Interviewer: What surface does this 65-residue minibinder cover?

The target is the ribonuclease P protein component of a Planctomycetota bacterium: MAQIDGARSMSAPRNTFRASQRLQGNGAFKRVIDGRARIDCGAISFHAIPRDAAVARTNDLTRMGISIGRRAGGAAVRNRFKRLLREAFRLSQHEHPTAAPAPYDLMVIVRAHDELTLAQYRAHLLDALQRLHAIWMKRMHRKINASDADARAAMPSATPSTTTPDAPDSPRAH

The starting binder: EPYLDEEEAEILLDMFKEEAEEDPDPDYDEAIEMLEEFKSFFEGNPEARKEWKELLEIFKKKAAQ

In silico complex, binder last:
């Protein structure tokens, strides 16, 4: 039962893969997919969810996981697709949106397709991230508006309450 | 109704297989736990559900060794 021992999750060499490091990554993949926000660009599906603000750190960046189907080609072909997508991600990261205060966790699921240029992968990635961001901002705004409507409905109909309350609560960034 | 289509589900299962293949000393108990947590992604895809169960049984045999 105590087979999972977090005390051994220190950084490991690339050729040594501990299941807790992959399952920690796979848990993040599950959370992303459970968030039910996806954008399809041809054979490439982009899924994203804001990182939980409780675990986000200052200056955290969007993280990206990539899964490529075996129908896309052999290992060398799939590794080339991963390399192109990682380079597109690296070259574009200054343009990635955040769901303030949190960055996104991004999972990219790649089906068989004819190889695109680096510029095309970058354009798809940025378009998908911007559209995923719009989905999440709309969800958050709907949640805020529903909460405000509930509070407003509970208030007496006193219209002269126009004094602006103190707005400078200092929310901590994470 | 499944959120992931059959090909996406297959790609996720390939991810679990590759993870175990690349690790010289896999922690199969943790792999089993994670694979079970993914079960809901395969419920609407009969072929993926079959592959999921087969992979789960392989991991269980490995954990018992």
């Amino acid at each position: 039962m105590a087979q999972i021992d977090g005390a051994r999750s220190m950084s490991a060499p690339r050729n040594t893969f501990r299941a807790s490091q992959r399952l920690q990554g796979n848990g993040a993949f599950k959370r992303v997919i459970d968030g039910r926000a996806r954008i399809d660009c041809g054979a490439i599906s982009f899924h994203a969810i804001p990182r939980d603000a409780a675990v986000a750190r200052t200056n955290d960046l969007t993280r990206m996981g990539i899964s490529i189907g075996r129908r896309a080609g052999g290992a060398a072909v799939r590794n080339r697709f991963k390399r192109l997508l990682r380079e597109a991600f690296r070259l574009s990261q200054h343009e990635h949106p955040t769901a303030a205060p949190a960055p996104y966790d991004l999972m990219v699921i790649v089906r068989a397709h004819d190889e695109l240029t680096l510029a095309q992968y970058r354009a798809h990635l940025l378009d998908a991230l911007q559209r995923l961001h719009a989905i999440w901002m709309k969800r958050m705004h709907r949640k805020i508006n529903a909460s405000d409507a509930d509070a407003r409905a509970a208030m007496p109909s006193a219209t002269p309450s126009t004094t602006t309350p103190d707005a400078p609560d200092s929310p901590r960034a994470h | 109704e499944p959120y992931l289509d059959e090909e996406e589900a297959e790609i996720l299962l390939d991810m679990f297989k590759e993870e175990a293949e690349e690790d010289p000393d896999p922690d199969y108990d943790e792999a089993i736990e994670m694979l079970e947590e993914f079960k809901s992604f395969f419920e609407g895809n009969p072929e993926a559900r079959k592959e999921w169960k087969e992979l789960l049984e392989i991991f269980k045999k490995k954990a018992a060794q």

Designer: It covers a helix and neighbouring strands, where arginines border the target's nonpolar F29, I33, M107 and I109. All structures and binding outcomes here are computed, not measured.

Interviewer: True or false: the binder variant Y3R/M34I is predicted to bind less tightly than our baseline, the starting design.

Designer: True. Binder Y3 lies against target I33, R36, R38 and H47 and hydrogen-bonds to A37 and R38. Arginine makes no lasting contact, perhaps repelled by this basic patch. Binder position 34 also loses target G27.

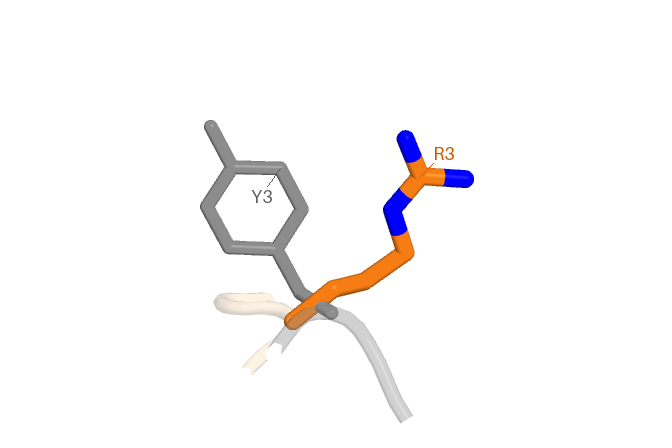
Y3R, with the old binder overlaid on the new pose: old side chain gray, new orange, and no target residue (otherwise blue) near enough to draw. Here and below, any dashes link polar atoms that lie close in one sampled model; the description keeps to bonds found in a majority of the models.

Interviewer: What happens to binding with E8Q/E30F?

Designer: It is predicted to get much weaker. Binder E8 normally forms salt bridges with target R38 and R111, and binder E30 touches target L23. Losing charge may matter, but the variant cannot be placed reliably.

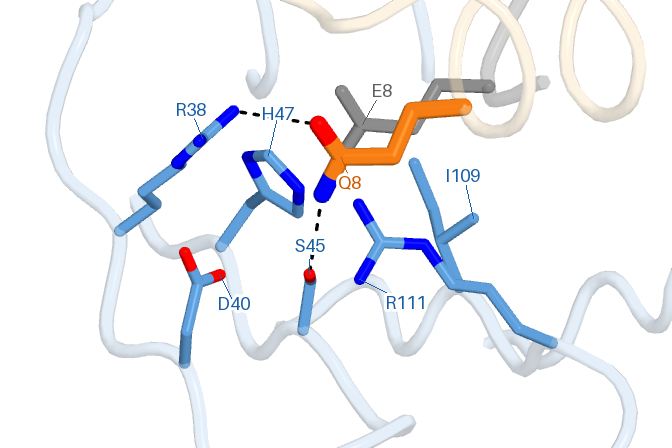
E8Q with target R38, D40, S45 and R111.

Interviewer: How does Y3D/L12N look?

Designer: Very poor; predicted binding deteriorates sharply. The pose is uncertain, but both original side chains rest on target I33, which small polar replacements probably cover badly.

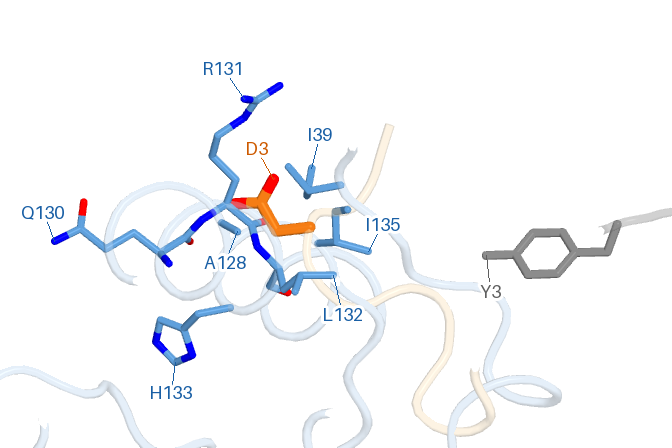
Y3D overlaid on the earlier pose, with target I39, R131, L132 and H133.

Interviewer: Is L12F/D14A predicted to be the better binder?

Designer: No, worse. Binder F12 reaches beyond target I33 to H47, M107 and I109, but alanine drops the salt bridge to target R70, and the binder shifts. Either substitution could be responsible.

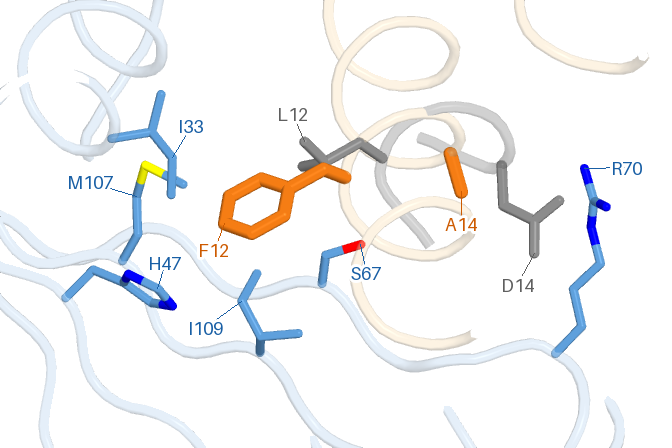
L12F/D14A with target I33, H47, R70, M107 and I109.

Interviewer: Is the effect of E7W/E22D on affinity positive, negative or null?

Designer: Strongly negative, as modelled. Tryptophan adds contact with target R71, but binder E8 loses target R111 and binder M15 loses target M107. The bulky ring may disturb its neighbours. Binder position 22 has little contact either way.

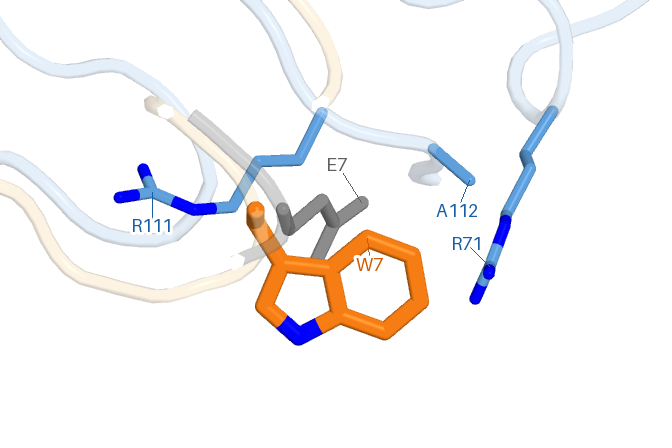
E7W with target R71, R111 and A112.

Interviewer: True or false: M15N/M34Q is expected to bind less tightly than the baseline.

Designer: False; predicted binding tightens, making this the new baseline. Binder position 15 trades contact with target F29 and M107 for a hydrogen bond to S67, while binder Q34 only grazes target N26 and G27, where methionine rests. A small amide may suit the edge of the nonpolar patch, though neither substitution is isolated.

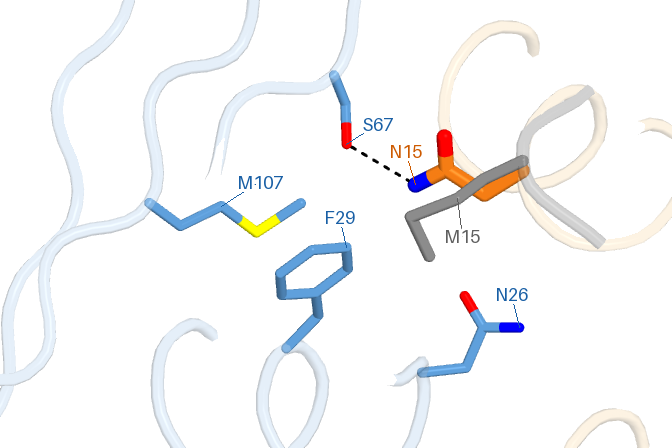
M15N with target N26, F29, S67 and M107.

Interviewer: What happens if we go with E8Q/E37G?

Designer: Predicted binding is roughly unchanged, so the baseline stays. Binder Q8 loses its salt bridges but still hydrogen-bonds to target S45, and glycine gives up most contact with target K30. A bridge gained between binder D14 and target R70 may partly compensate.

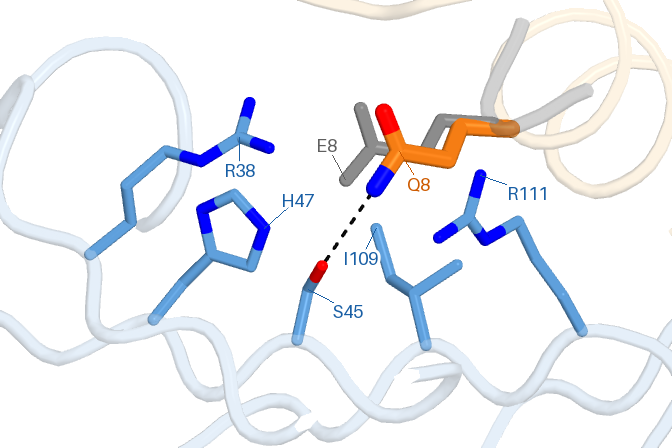
E8Q with target R38, S45, I109 and R111.

Interviewer: How does K17E/F41W look?

Designer: Poor; modelled binding deteriorates. Binder E17 bridges to target R70, but binder E21 stops doing so. Tryptophan keeps target K30 and I33, adds F29 and hydrogen-bonds to D34, so the contacts don't readily explain the decline.

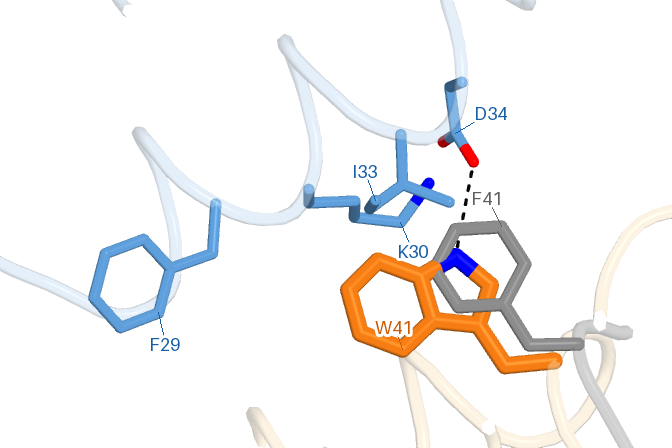
F41W with target F29, K30, I33 and D34.

Interviewer: Is K17E/F42V predicted to bind better?

Designer: No, worse. Target R70 swaps partners again. Binder position 42 has no stable target contact with either side chain, yet binder F38 loses target N26 and binder F41 loses target D34. Binder F42 may support that helix from within.

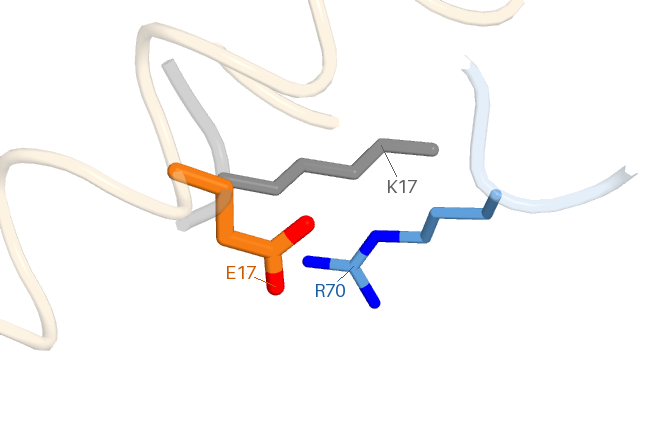
K17E with target R70.

Interviewer: Is the predicted effect of K17E/F41Y positive, negative or null?

Designer: Essentially null, so neither is kept. Binder E17 again pairs with target R70. Tyrosine leaves target K30, keeps I33 and hydrogen-bonds to D34. Since K17E also accompanies F41W, tyrosine appears to fit better than the larger tryptophan.

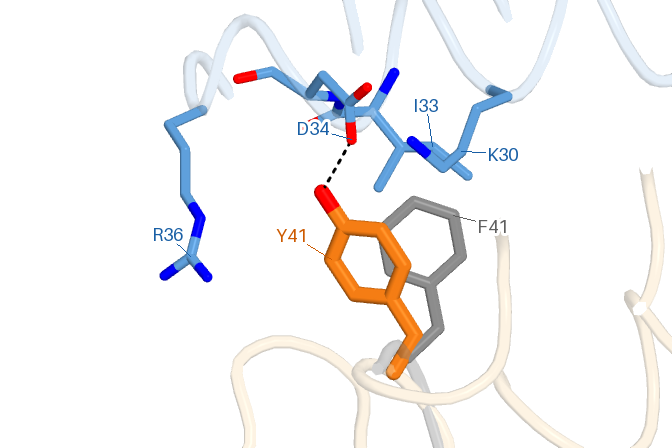
F41Y with target K30, I33, D34 and R36.

Interviewer: True or false: L12F/E19Q is predicted to bind less tightly.

Designer: True, by a wide margin. Binder Q19 preserves the hydrogen bond to target N26. Phenylalanine adds target F29, M107 and I109, but binder Y3 loses its hydrogen bonds to target A37 and R38. Extra bulk may unseat nearby contacts.

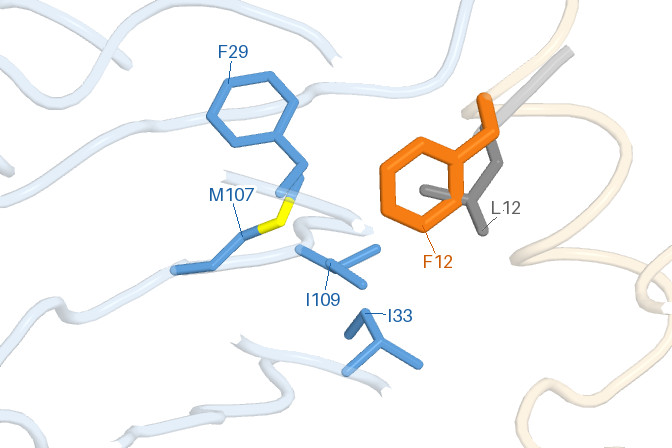
L12F with target F29, I33, M107 and I109.

Interviewer: What happens with Y3I/L12F?

Designer: Computed binding gets far weaker. Isoleucine retains target I33 and R36 but none of tyrosine's hydrogen bonds. Phenylalanine again spreads across the nonpolar patch, while binder N15 loses its bond to target S67.

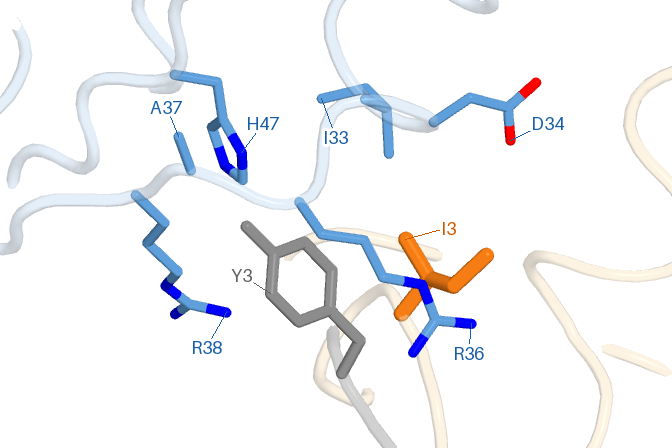
Y3I with target I33, R36, A37, R38 and H47.

Interviewer: How does I11A/L12F look?

Designer: Poor; predicted binding falls. Alanine keeps target S67 but loses G69, I109 and R111, and binder N15 again loses its hydrogen bond. Phenylalanine's broader contact apparently doesn't make up for that.

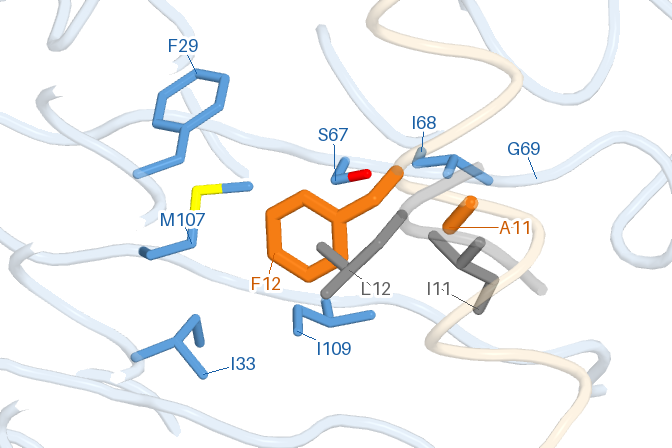
I11A/L12F with target F29, I33, S67, G69 and I109.

Interviewer: Is F16Y/F38Y predicted to be the better binder?

Designer: No, far worse. Binder Y16 stays against target N26, and binder Y38 gains hydrogen bonds to the target backbone at N26 and K30. However, binder E19 and E21 lose their bonds to target N26 and R70, respectively. Burying the added hydroxyls may cost more than it returns.

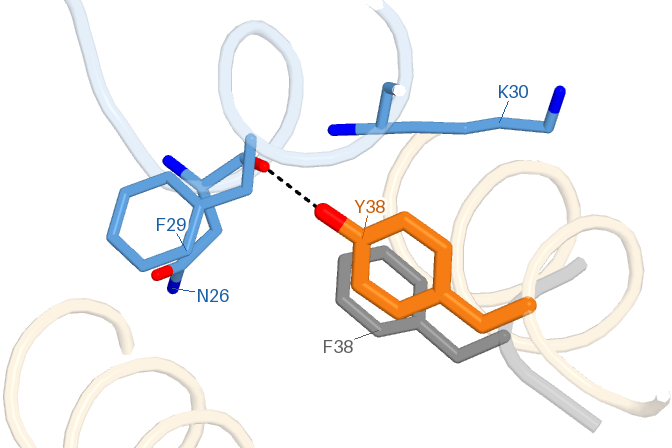
F38Y with target N26, F29 and K30.

Interviewer: Is the effect of E18D/S40E positive, negative or null?

Designer: Positive in the prediction, so this becomes the baseline. Binder D18 keeps the salt bridges to target R70 and R78, perhaps with less flexibility to lose. Binder position 40, previously out of contact, now puts like charge near target D34, which binder F41 no longer touches. These contacts don't clearly explain the gain.

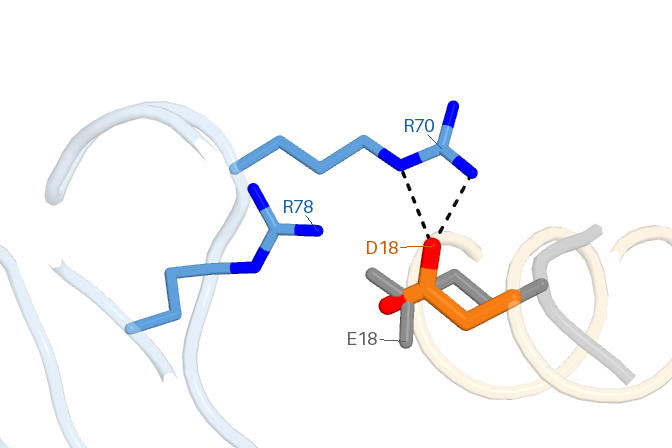
E18D with target R70 and R78.

Interviewer: True or false: E8Q/F42V is expected to bind less tightly than this baseline.

Designer: True; the predicted drop is large. Binder Q8 has only a hydrogen bond to target R38, losing the salt bridges and target S45. Valine stays off the interface, yet binder L12 loses target I33 and binder F38 loses target N26, again suggesting a supporting role for binder F42.

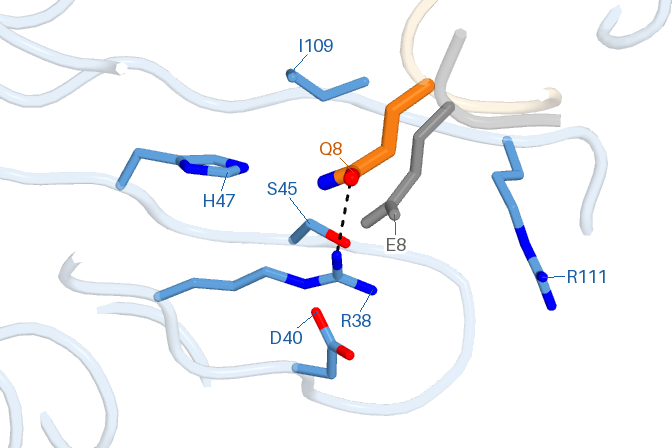
E8Q with target R38, D40, S45 and R111.

Interviewer: Which design comes out best?

Designer: The one carrying M15N/E18D/M34Q/S40E, predicted to bind better than the start, with a confidently modelled interface: EPYLDEEEAEILLDNFKDEAEEDPDPDYDEAIEQLEEFKEFFEGNPEARKEWKELLEIFKKKAAQ

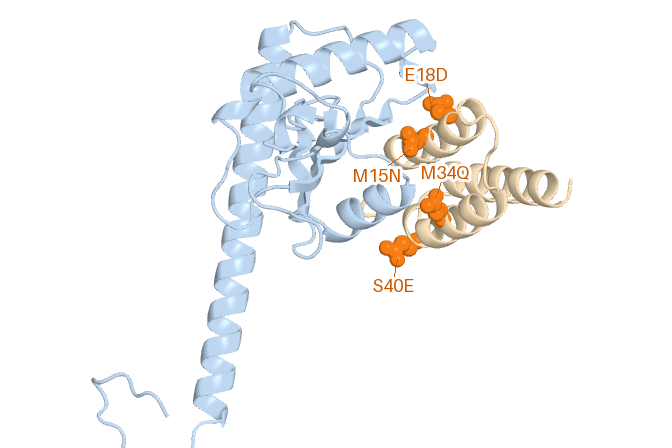
The final complex, target pale blue and binder pale orange, with substituted side chains as orange spheres.

Interviewer: What does this target want from a binder?

Designer: The predictions favor a nonpolar centre with acidic edges, though paired substitutions leave individual roles uncertain. Binder Y3 supplies an aromatic ring and hydrogen bonds near target R38, and binder I11 covers the strands. Binder L12 and F41 cover target I33, with tyrosine apparently tolerated at 41, and binder F16 and F38 meet target N26.

Around them, binder acids at 5, 7, 8, 10, 18 and 21 pair with target R38, R70, R71, R78 and R111. The favored design also has a small amide at 15, a short acid at 18 and phenylalanine behind the interface at 42.

On the binder, the predictions discourage replacing Y3, shrinking I11 or F42, enlarging L12 to phenylalanine, placing tryptophan at 7 or 41, or adding hydroxyls at both 16 and 38. Neutralising E8 is risky, though tolerated in one pairing. Added contact often comes with the loss of existing hydrogen bonds or salt bridges, so it is a poor guide on its own.